# Mutating a minibinder against Hydra Lithostathine-like

The target was the Lithostathine-like protein from Hydra.

Target sequence: MAEGTDLTFFFNVVVVLVSSGCDDNWLEYGNYCYFFQIKTLHGKSWRDAYLSCQVMGASLLSIEDEAENFFIKSILKNESVQKGSFWIGLNDACNNREFKWSDNTIPQFFNWLPRKPNNAGNGENCVETNDIGWNDNDCDVKNGFICKSVK

Starting minibinder: SPMTPEERREAAERMEVLNALKARLDRLVAPIRAAAKRGEPPPPLSPEEKAEIKRALDRIEEIAKDVPEGVPGLDEVHFPVFSYKVILAKQQ

This is the structural model for those sequences.
């Protein structure tokens, strides 16, 4: 597995080529800036993560295609950088089993873990990602989170 | 539950250390961030600077465990942690 090499390559290329579009603490990919908040001891519920992104002028992460998903997973696979699960903007809170992005992006790409979604939140599910794929979970679970904003 | 006066004092002491560690990290990475804003390759960190960043990050994690949720300033200490780790990882 060349996971660490991929991460290093991606960072070096992105930073050198398009360095002025995002604030400190944000990673640049394509036309967007991404903020990765590690899970602190306390973490944040999905709602608190949503509000945190909004306060920063952003939205919880939407993943529009396979290339964007690969970028996210490449960041998360670097064990020296991050472990654990992160809230993303997908949930089914408005309609039974209909997952929607909280930034209103139309969902057209999915990367569910095996046998997911499985309604782990008992009718109201929020979606977390790790370095492999997505899991639906109880929205009150405390996690890290990822925000996305336009450059 | 509201913190006792002693708990507030202890949290304030820990926050002082955390803020000092963050300030040191910000100084160490400032040239890298400045180069990025200019579209230039990042300057290398010395082995001593890399070790200092690693130690400060470990200290932040250790000390932050003992700061109660909601203490003012704690989130701001955590905001840049991921970016420090990314900067360090890109140095090798």
């Amino acid at each position: 597995m060349a996971e660490g090499t991929d991460l290093t390559f991606f960072f070096n290329v992105v930073v050198v080529l398009v360095s002025s579009g995002c604030d400190d603490n944000w990673l640049e990919y394509g036309n967007y800036c991404y903020f990765f908040q590690i899970k602190t001891l306390h973490g944040k519920s999905w709602r608190d993560a949503y509000l945190s992104c909004q306060v920063m002028g952003a939205s919880l992460l939407s993943i529009e295609d396979e290339a964007e998903n690969f970028f996210i997973k490449s960041i998360l696979k670097n064990e020296s950088v991050q472990k654990g699960s992160f809230w993303i903007g997908l949930n089914d809170a408005c309609n039974n089993r209909e997952f929607k992005w909280s930034d209103n992006t139309i969902p057209q790409f999915f990367n569910w873990l095996p046998r997911k979604p499985n309604n782990a939140g008992n009718g109201e599910n929020c979606v977390e990602t790790n370095d492999i794929g997505w899991n639906d979970n109880d929205c009150d679970v405390k996690n890290g989170f990822i925000c996305k904003s336009v450059k | 539950s509201p913190m006792t006066p002693e708990e507030r004092r202890e949290a304030a002491e820990r926050m002082e250390v955390l803020n000092a560690l963050k300030a040191r990290l910000d100084r160490l990475v400032a040239p890298i961030r400045a180069a990025a804003k200019r579209g230039e390759p990042p300057p290398p960190l010395s082995p001593e600077e890399k070790a200092e960043i690693k130690r400060a990050l470990d200290r932040i994690e250790e000390i932050a465990k003992d700061v109660p949720e909601g203490v003012p300033g704690l989130d701001e200490v955590h905001f840049p942690v991921f970016s420090y780790k990314v900067i360090l990882a890109k140095q090798q």

All structures and outcomes here came from computational prediction, and none was confirmed by experiment.

## Round 1: F79→A + K90→Q

Both mutations lay in the binder's third helix, where F79 rested against target F35 and K90 had no steady partner. The predicted interface after the change was far more stable, and this design became the template.

A79 still met F35, while Q90 touched target V15 and hydrogen-bonded to the backbone of target V14. The binder shifted, forming hydrogen bonds from its A64 backbone to target H42 and from its H78 to the backbone of target L41. The smaller residue at 79 may have allowed a better fit, although Q90 could also have contributed.

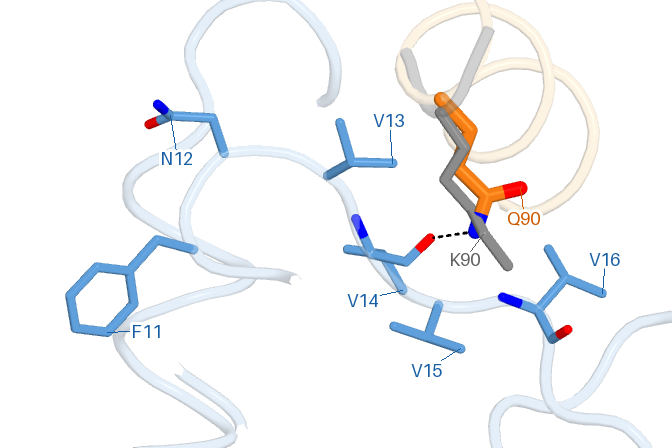
K90→Q beside target V14 and V15, with the old side chain gray, the new one orange and target residues blue. Throughout, dashed lines are the polar contacts of just the one model drawn; the text counts only contacts that most of the models share.

## Round 2: A35→Q + S83→P

Binder A35, in the first helix, had no lasting target contact, and S83, in the third, lay against target N25. The model indicated that the pair weakened the interface, so the template was kept.

Q35 found no partner and P83 stayed on N25, but the binder moved and lost backbone hydrogen bonds to target H42. Proline lacks the amide hydrogen that helical bonding requires, so it may have distorted the helix.

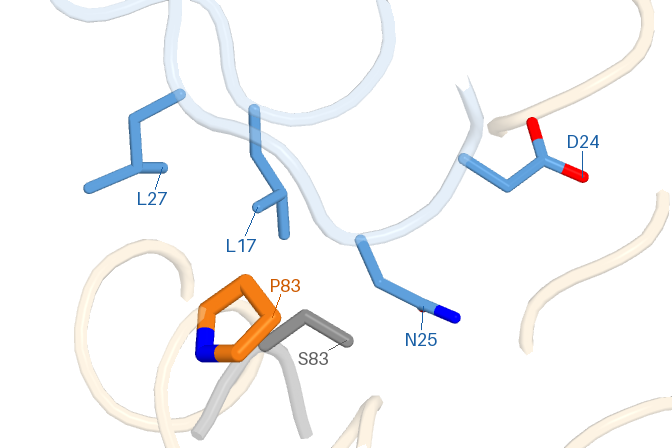
S83→P near target D24, N25 and L27.

## Round 3: A64→S + H78→M

Binder A64, in the second helix, bonded through its backbone to target H42. Binder H78, in the third, touched target L41 and H42 and bonded to the L41 backbone. Following these mutations, the complex was predicted to be less stable, and neither was retained.

S64 made no steady contact, and M78 lay on target T40 instead. Methionine cannot reproduce the hydrogen bonding of an imidazole ring, which may have loosened the hold on this target loop.

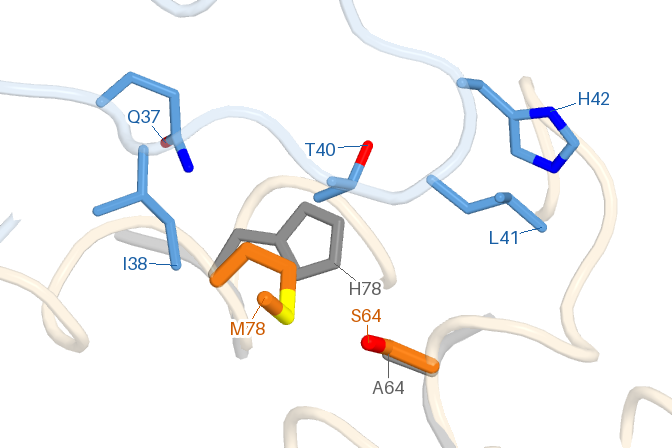
H78→M and A64→S with target T40, L41 and H42.

## Round 4: A36→V + A79→L

Binder A36, in the first helix, grazed target L17, V18 and S19, while A79 sat on target F35. The modelled interface was much less stable afterward, and the template stood.

V36 remained peripheral and L79 still met F35, but the binder shifted and lost the bonds to target L41 and H42 gained in round 1. Restoring bulk at 79 plausibly undid that fit, though V36 could share the responsibility.

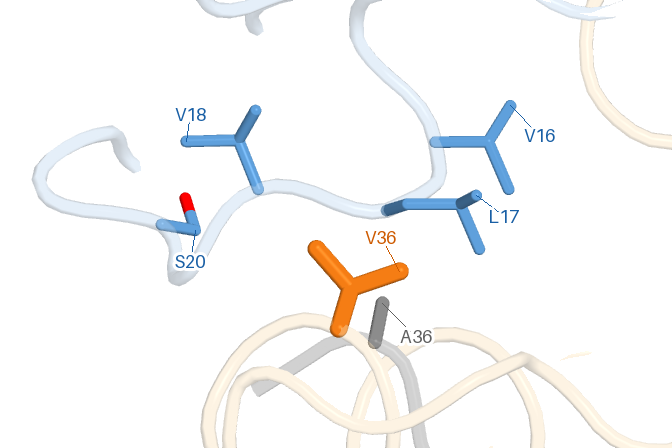
A36→V near target V16, L17 and V18.

## Round 5: P41→E + K85→M

Binder P41 lay in a loop without a steady target contact, and K85, in the third helix, leaned on target I38 and V81. According to the model, the pair strengthened the interface, and both mutations entered the template.

E41 found no partner, and M85 kept the lysine's neighbors. Methionine offers similar reach without a charge to desolvate, which probably suited these nonpolar residues, although its effect was not separated from that of E41.

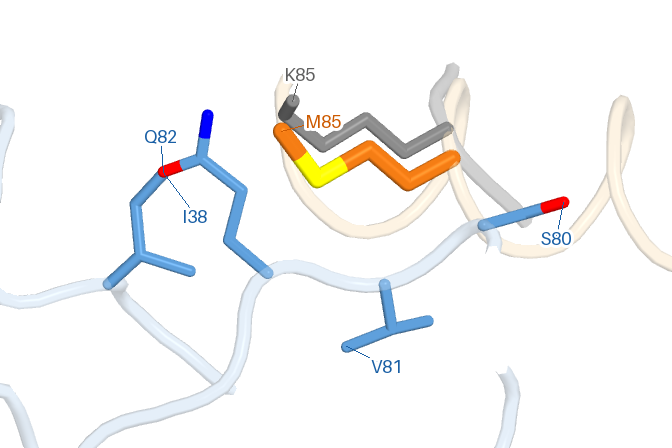
K85→M beside target I38 and V81.

## Round 6: R33→L + P80→K

Binder R33, in the first helix, rested on target D24, while P80, in the third, only brushed target N25. With both replaced, the computed complex was far less stable, and the pair was discarded.

L33 merely grazed target V18, and K80 hardly engaged N25. The salt bridge from binder K37 to D24 disappeared, as did hydrogen bonds to target L41 and H42. Leucine was probably a poor partner for the acidic D24, and losing proline may also have altered the helix.

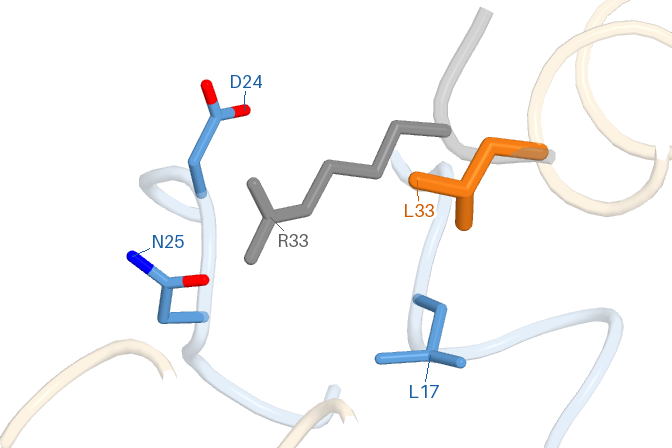
R33→L near target D24 and N25.

## Round 7: F82→L + A89→V

In the binder's third helix, F82 nestled among target F36, I38, I75 and V81, and A89 lightly touched target L7, F10, N78 and S80. The predicted interface was much less stable, leaving the template unchanged.

The model could not place the binder with confidence, so no new contacts could be assigned. Leucine may have underfilled the hydrophobic pocket that held the ring, while branched valine is less suited to a helix than alanine.

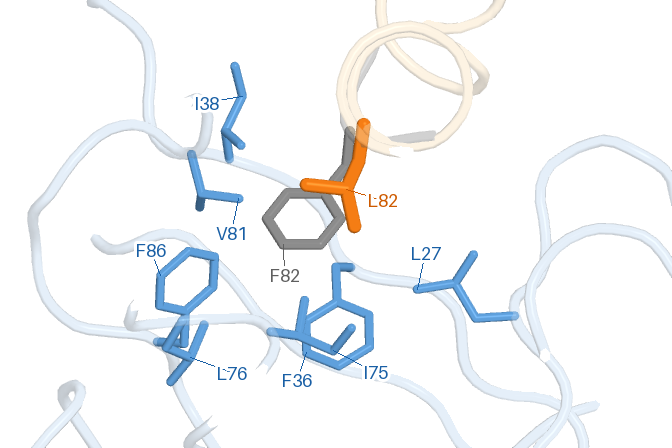
F82→L among target F36, I38, I75 and V81.

## Round 8: A89→M + Q92→M

Binder A89 lay at the edge of the interface near target N78, and the terminal Q92 skimmed target L7 and T8. The model suggested that the two methionines weakened the interface, and they were not adopted.

M89 reached target F9 and N78, while M92 had no stable contact. The contacts did not explain the decline, but added nonpolar surface evidently did not guarantee a better prediction.

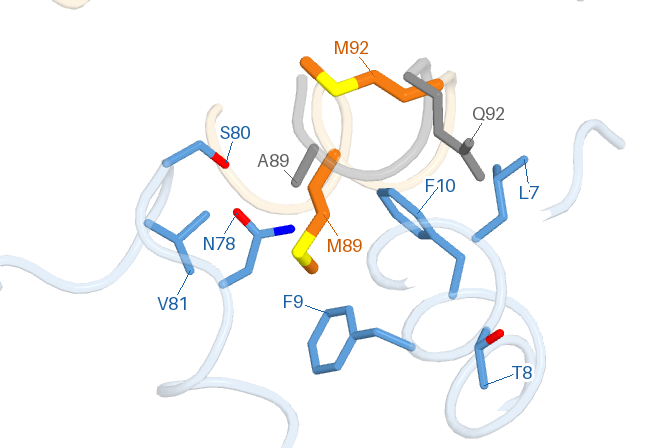
A89→M and Q92→M near target L7, T8, F9 and N78.

## Round 9: A79→K + P80→A

These neighbors in the binder's third helix faced target F35 and, more loosely, target N25. Following their replacement, the complex was predicted to be far less stable, and the template remained.

No reliable binding arrangement emerged. Lysine would have brought bulk and charge against F35, where alanine had sufficed, and removing proline may have relaxed a useful backbone constraint.

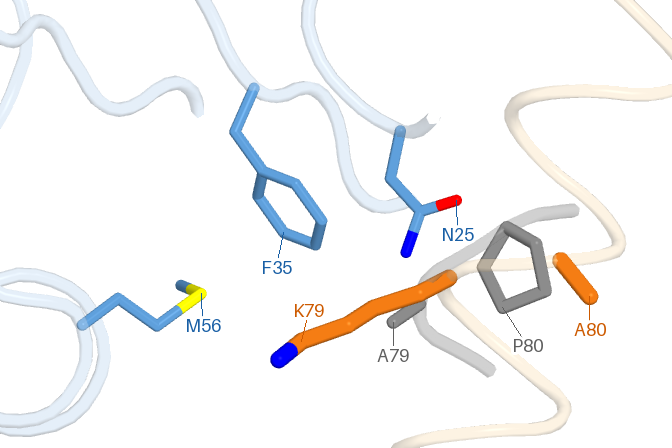
A79→K and P80→A, laid onto the earlier design's pose, near target N25 and F35.

## Round 10: V81→F + F82→Y

Binder V81 touched target L41, and the adjacent F82 occupied the pocket lined by target F36, I38, I75 and V81. The computed interface was much less stable with these mutations, and both were dropped.

Again the binder's position was uncertain. Tyrosine would have pushed a hydroxyl into nonpolar surroundings, and a ring at 81 may have crowded L41. Either could account for the result.

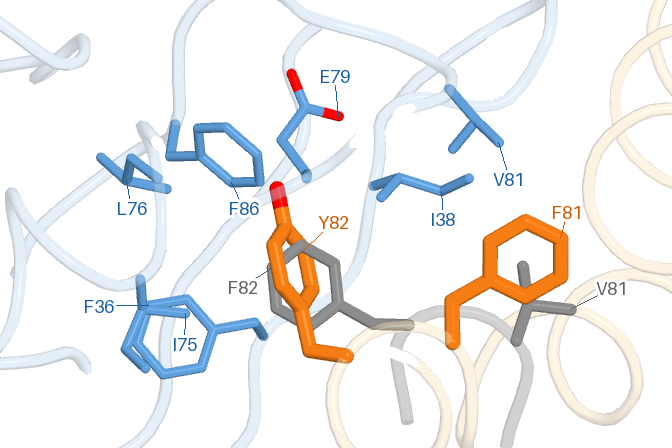
F82→Y and V81→F with target F36, I38, I75 and V81.

## Round 11: H78→F + S83→Y

Binder H78 engaged target L41 and H42, and binder S83 met target N25. The model indicated that the aromatic pair weakened the interface, so the template was kept.

F78 settled on target I38 and T40, and Y83 contacted target N25 and L27. The binder shifted, gaining a salt bridge from R33 to target D24 but losing hydrogen bonds to target T40 and H42. Like methionine in round 3, phenylalanine left L41 and H42, suggesting that histidine's polarity helped to position it.

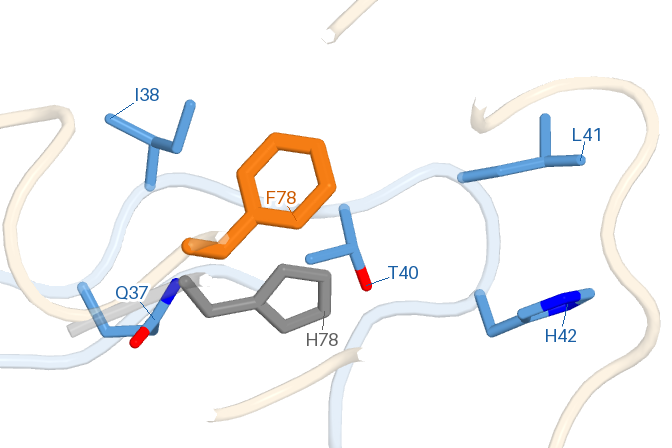
H78→F near target I38, T40, L41 and H42.

## Round 12: A64→V + D75→E

Binder A64 held target H42 through its backbone, while D75, in the third helix, had no steady partner. Following the mutations, the modelled complex was more stable, and this design became the template.

V64 preserved the backbone bond and added side-chain packing against target L41 and H42, whereas E75 made no lasting contact. Binder M85 also reached target K83, and binder A89 reached target N78. Valine's extra packing was the likelier cause, though it was not tested alone. Binder H78 lost its bond to the L41 backbone, so that bond appeared dispensable.

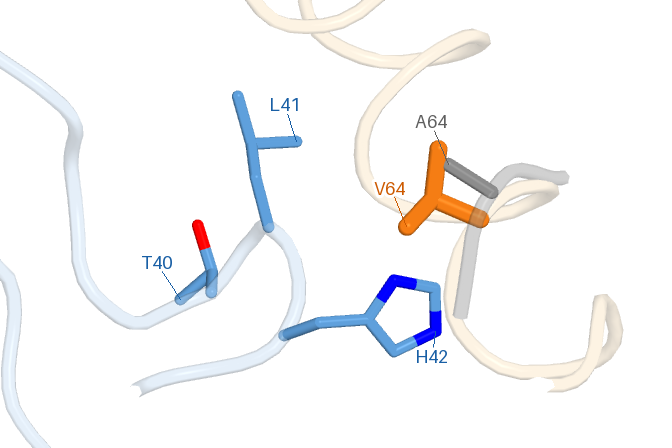
A64→V beside target T40, L41 and H42.

## Round 13: A79→Q + Q90→E

In the binder's third helix, A79 lay on target F35 and Q90 now lay on target L17. The predicted interface was less stable after this pair, which was not carried forward.

Q79 retained F35, but E90 only grazed target F10 and L17, and the new contacts with target K83 and N78 vanished. A carboxylate probably suited these nonpolar neighbors less than an amide, and glutamine may have been too large at 79.

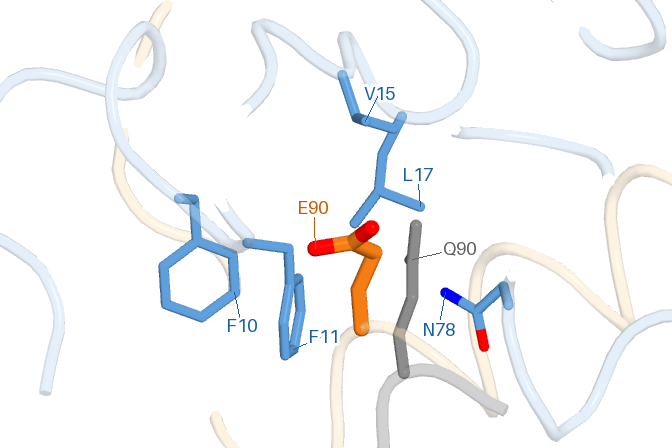
Q90→E near target F10, V15 and L17.

## Round 14: A36→I + P80→R

Binder A36 was in slight contact with target V18, and binder P80 now rested on target N25. According to the model, the mutations greatly weakened the interface, and the template stood.

I36 stayed marginal. R80 and binder S83 hydrogen-bonded to N25, but packing on target D24, L27 and K83 was lost, and the new bonds apparently did not compensate. Every replacement of P80 fared badly, although always alongside another mutation.

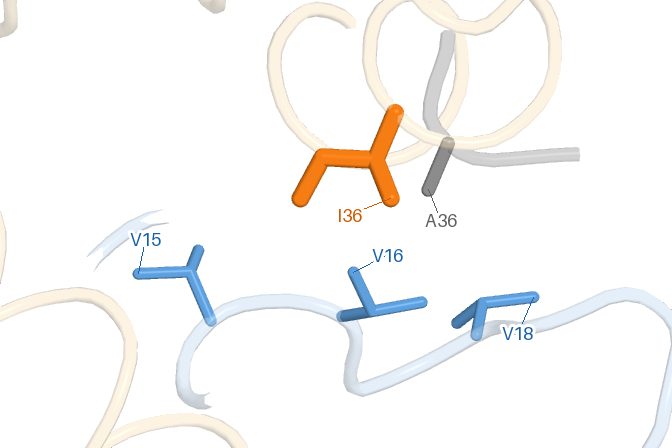
A36→I near target V15, V16 and V18.

## Round 15: P68→Q + E69→P

In the loop before the binder's third helix, P68 brushed target H42 and E69 lay against it. With the proline moved along by one position, the complex was predicted to be far less stable, and the change was rejected.

Both new residues kept similar contacts, yet binder E61 lost its packing on target I38 and its salt bridge to target K83. Moving the proline may have reshaped the loop and disturbed the preceding helix.

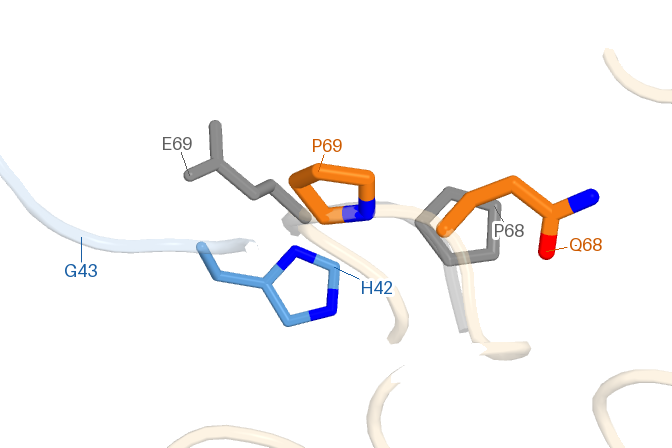
E69→P and P68→Q beside target H42 and G43.

## Round 16: R33→K + K37→R

In the binder's first helix, R33 touched target D24 and K37 formed a salt bridge with it. The modelled interface was about as stable as before, and the template was retained.

K33 hydrogen-bonded to target N25, while R37 only skimmed target S19, S20 and D24. Contacts with target K83 also lapsed. Preserving both positive charges near D24 may explain why the exchange was tolerated.

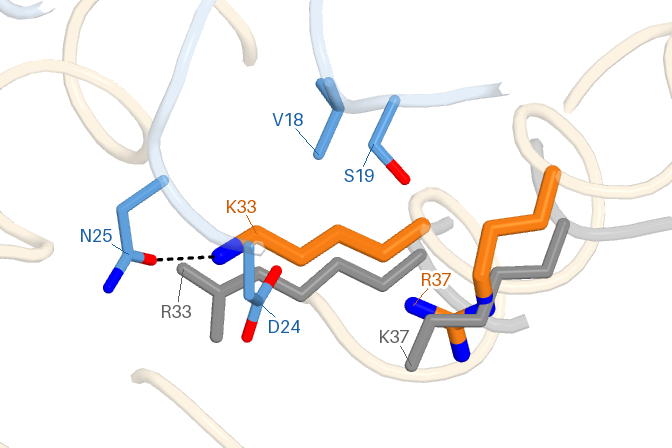
R33→K and K37→R near target S19, D24 and N25.

## The resulting design

The best design came from round 12 and carried P41→E + A64→V + D75→E + F79→A + K85→M + K90→Q. Its interface was modelled with confidence and predicted to be far more stable than the starting one.

Final minibinder: SPMTPEERREAAERMEVLNALKARLDRLVAPIRAAAKRGEEPPPLSPEEKAEIKRALDRIEEIVKDVPEGVPGLEEVHAPVFSYMVILAQQQ

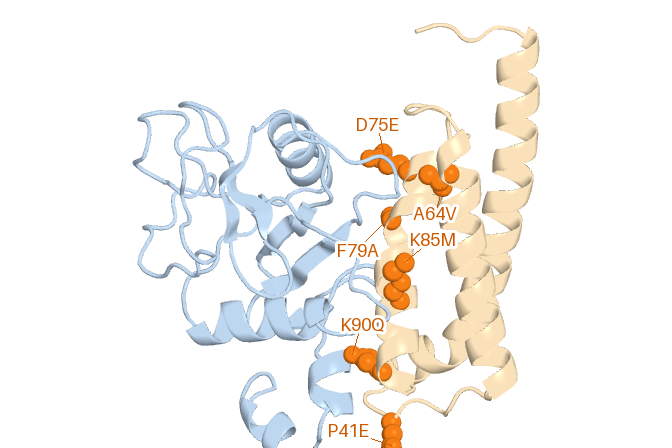
The whole final complex, with the target pale blue, the binder pale orange and side chains differing from the start as orange spheres.

## What the target wants

The predictions favored a nonpolar center on the binder's third helix: phenylalanine at 82 among target F36, I38, I75 and V81, methionine at 85 beside it, valine at 81 against target L41, and a small alanine at 79 against target F35.

Around this center, they favored binder V64 and H78 on the target's L41 and H42, with binder E61 engaging target T40 and K83. Basic residues at binder positions 33 and 37 suited target D24, and a neutral glutamine at 90 suited target L17.

The predictions disfavored enlarging binder positions 36, 79 or 89, replacing H78, P80 or F82, introducing proline at 83, and moving the loop proline from 68 to 69. Because mutations were always paired, each preference remained an inference.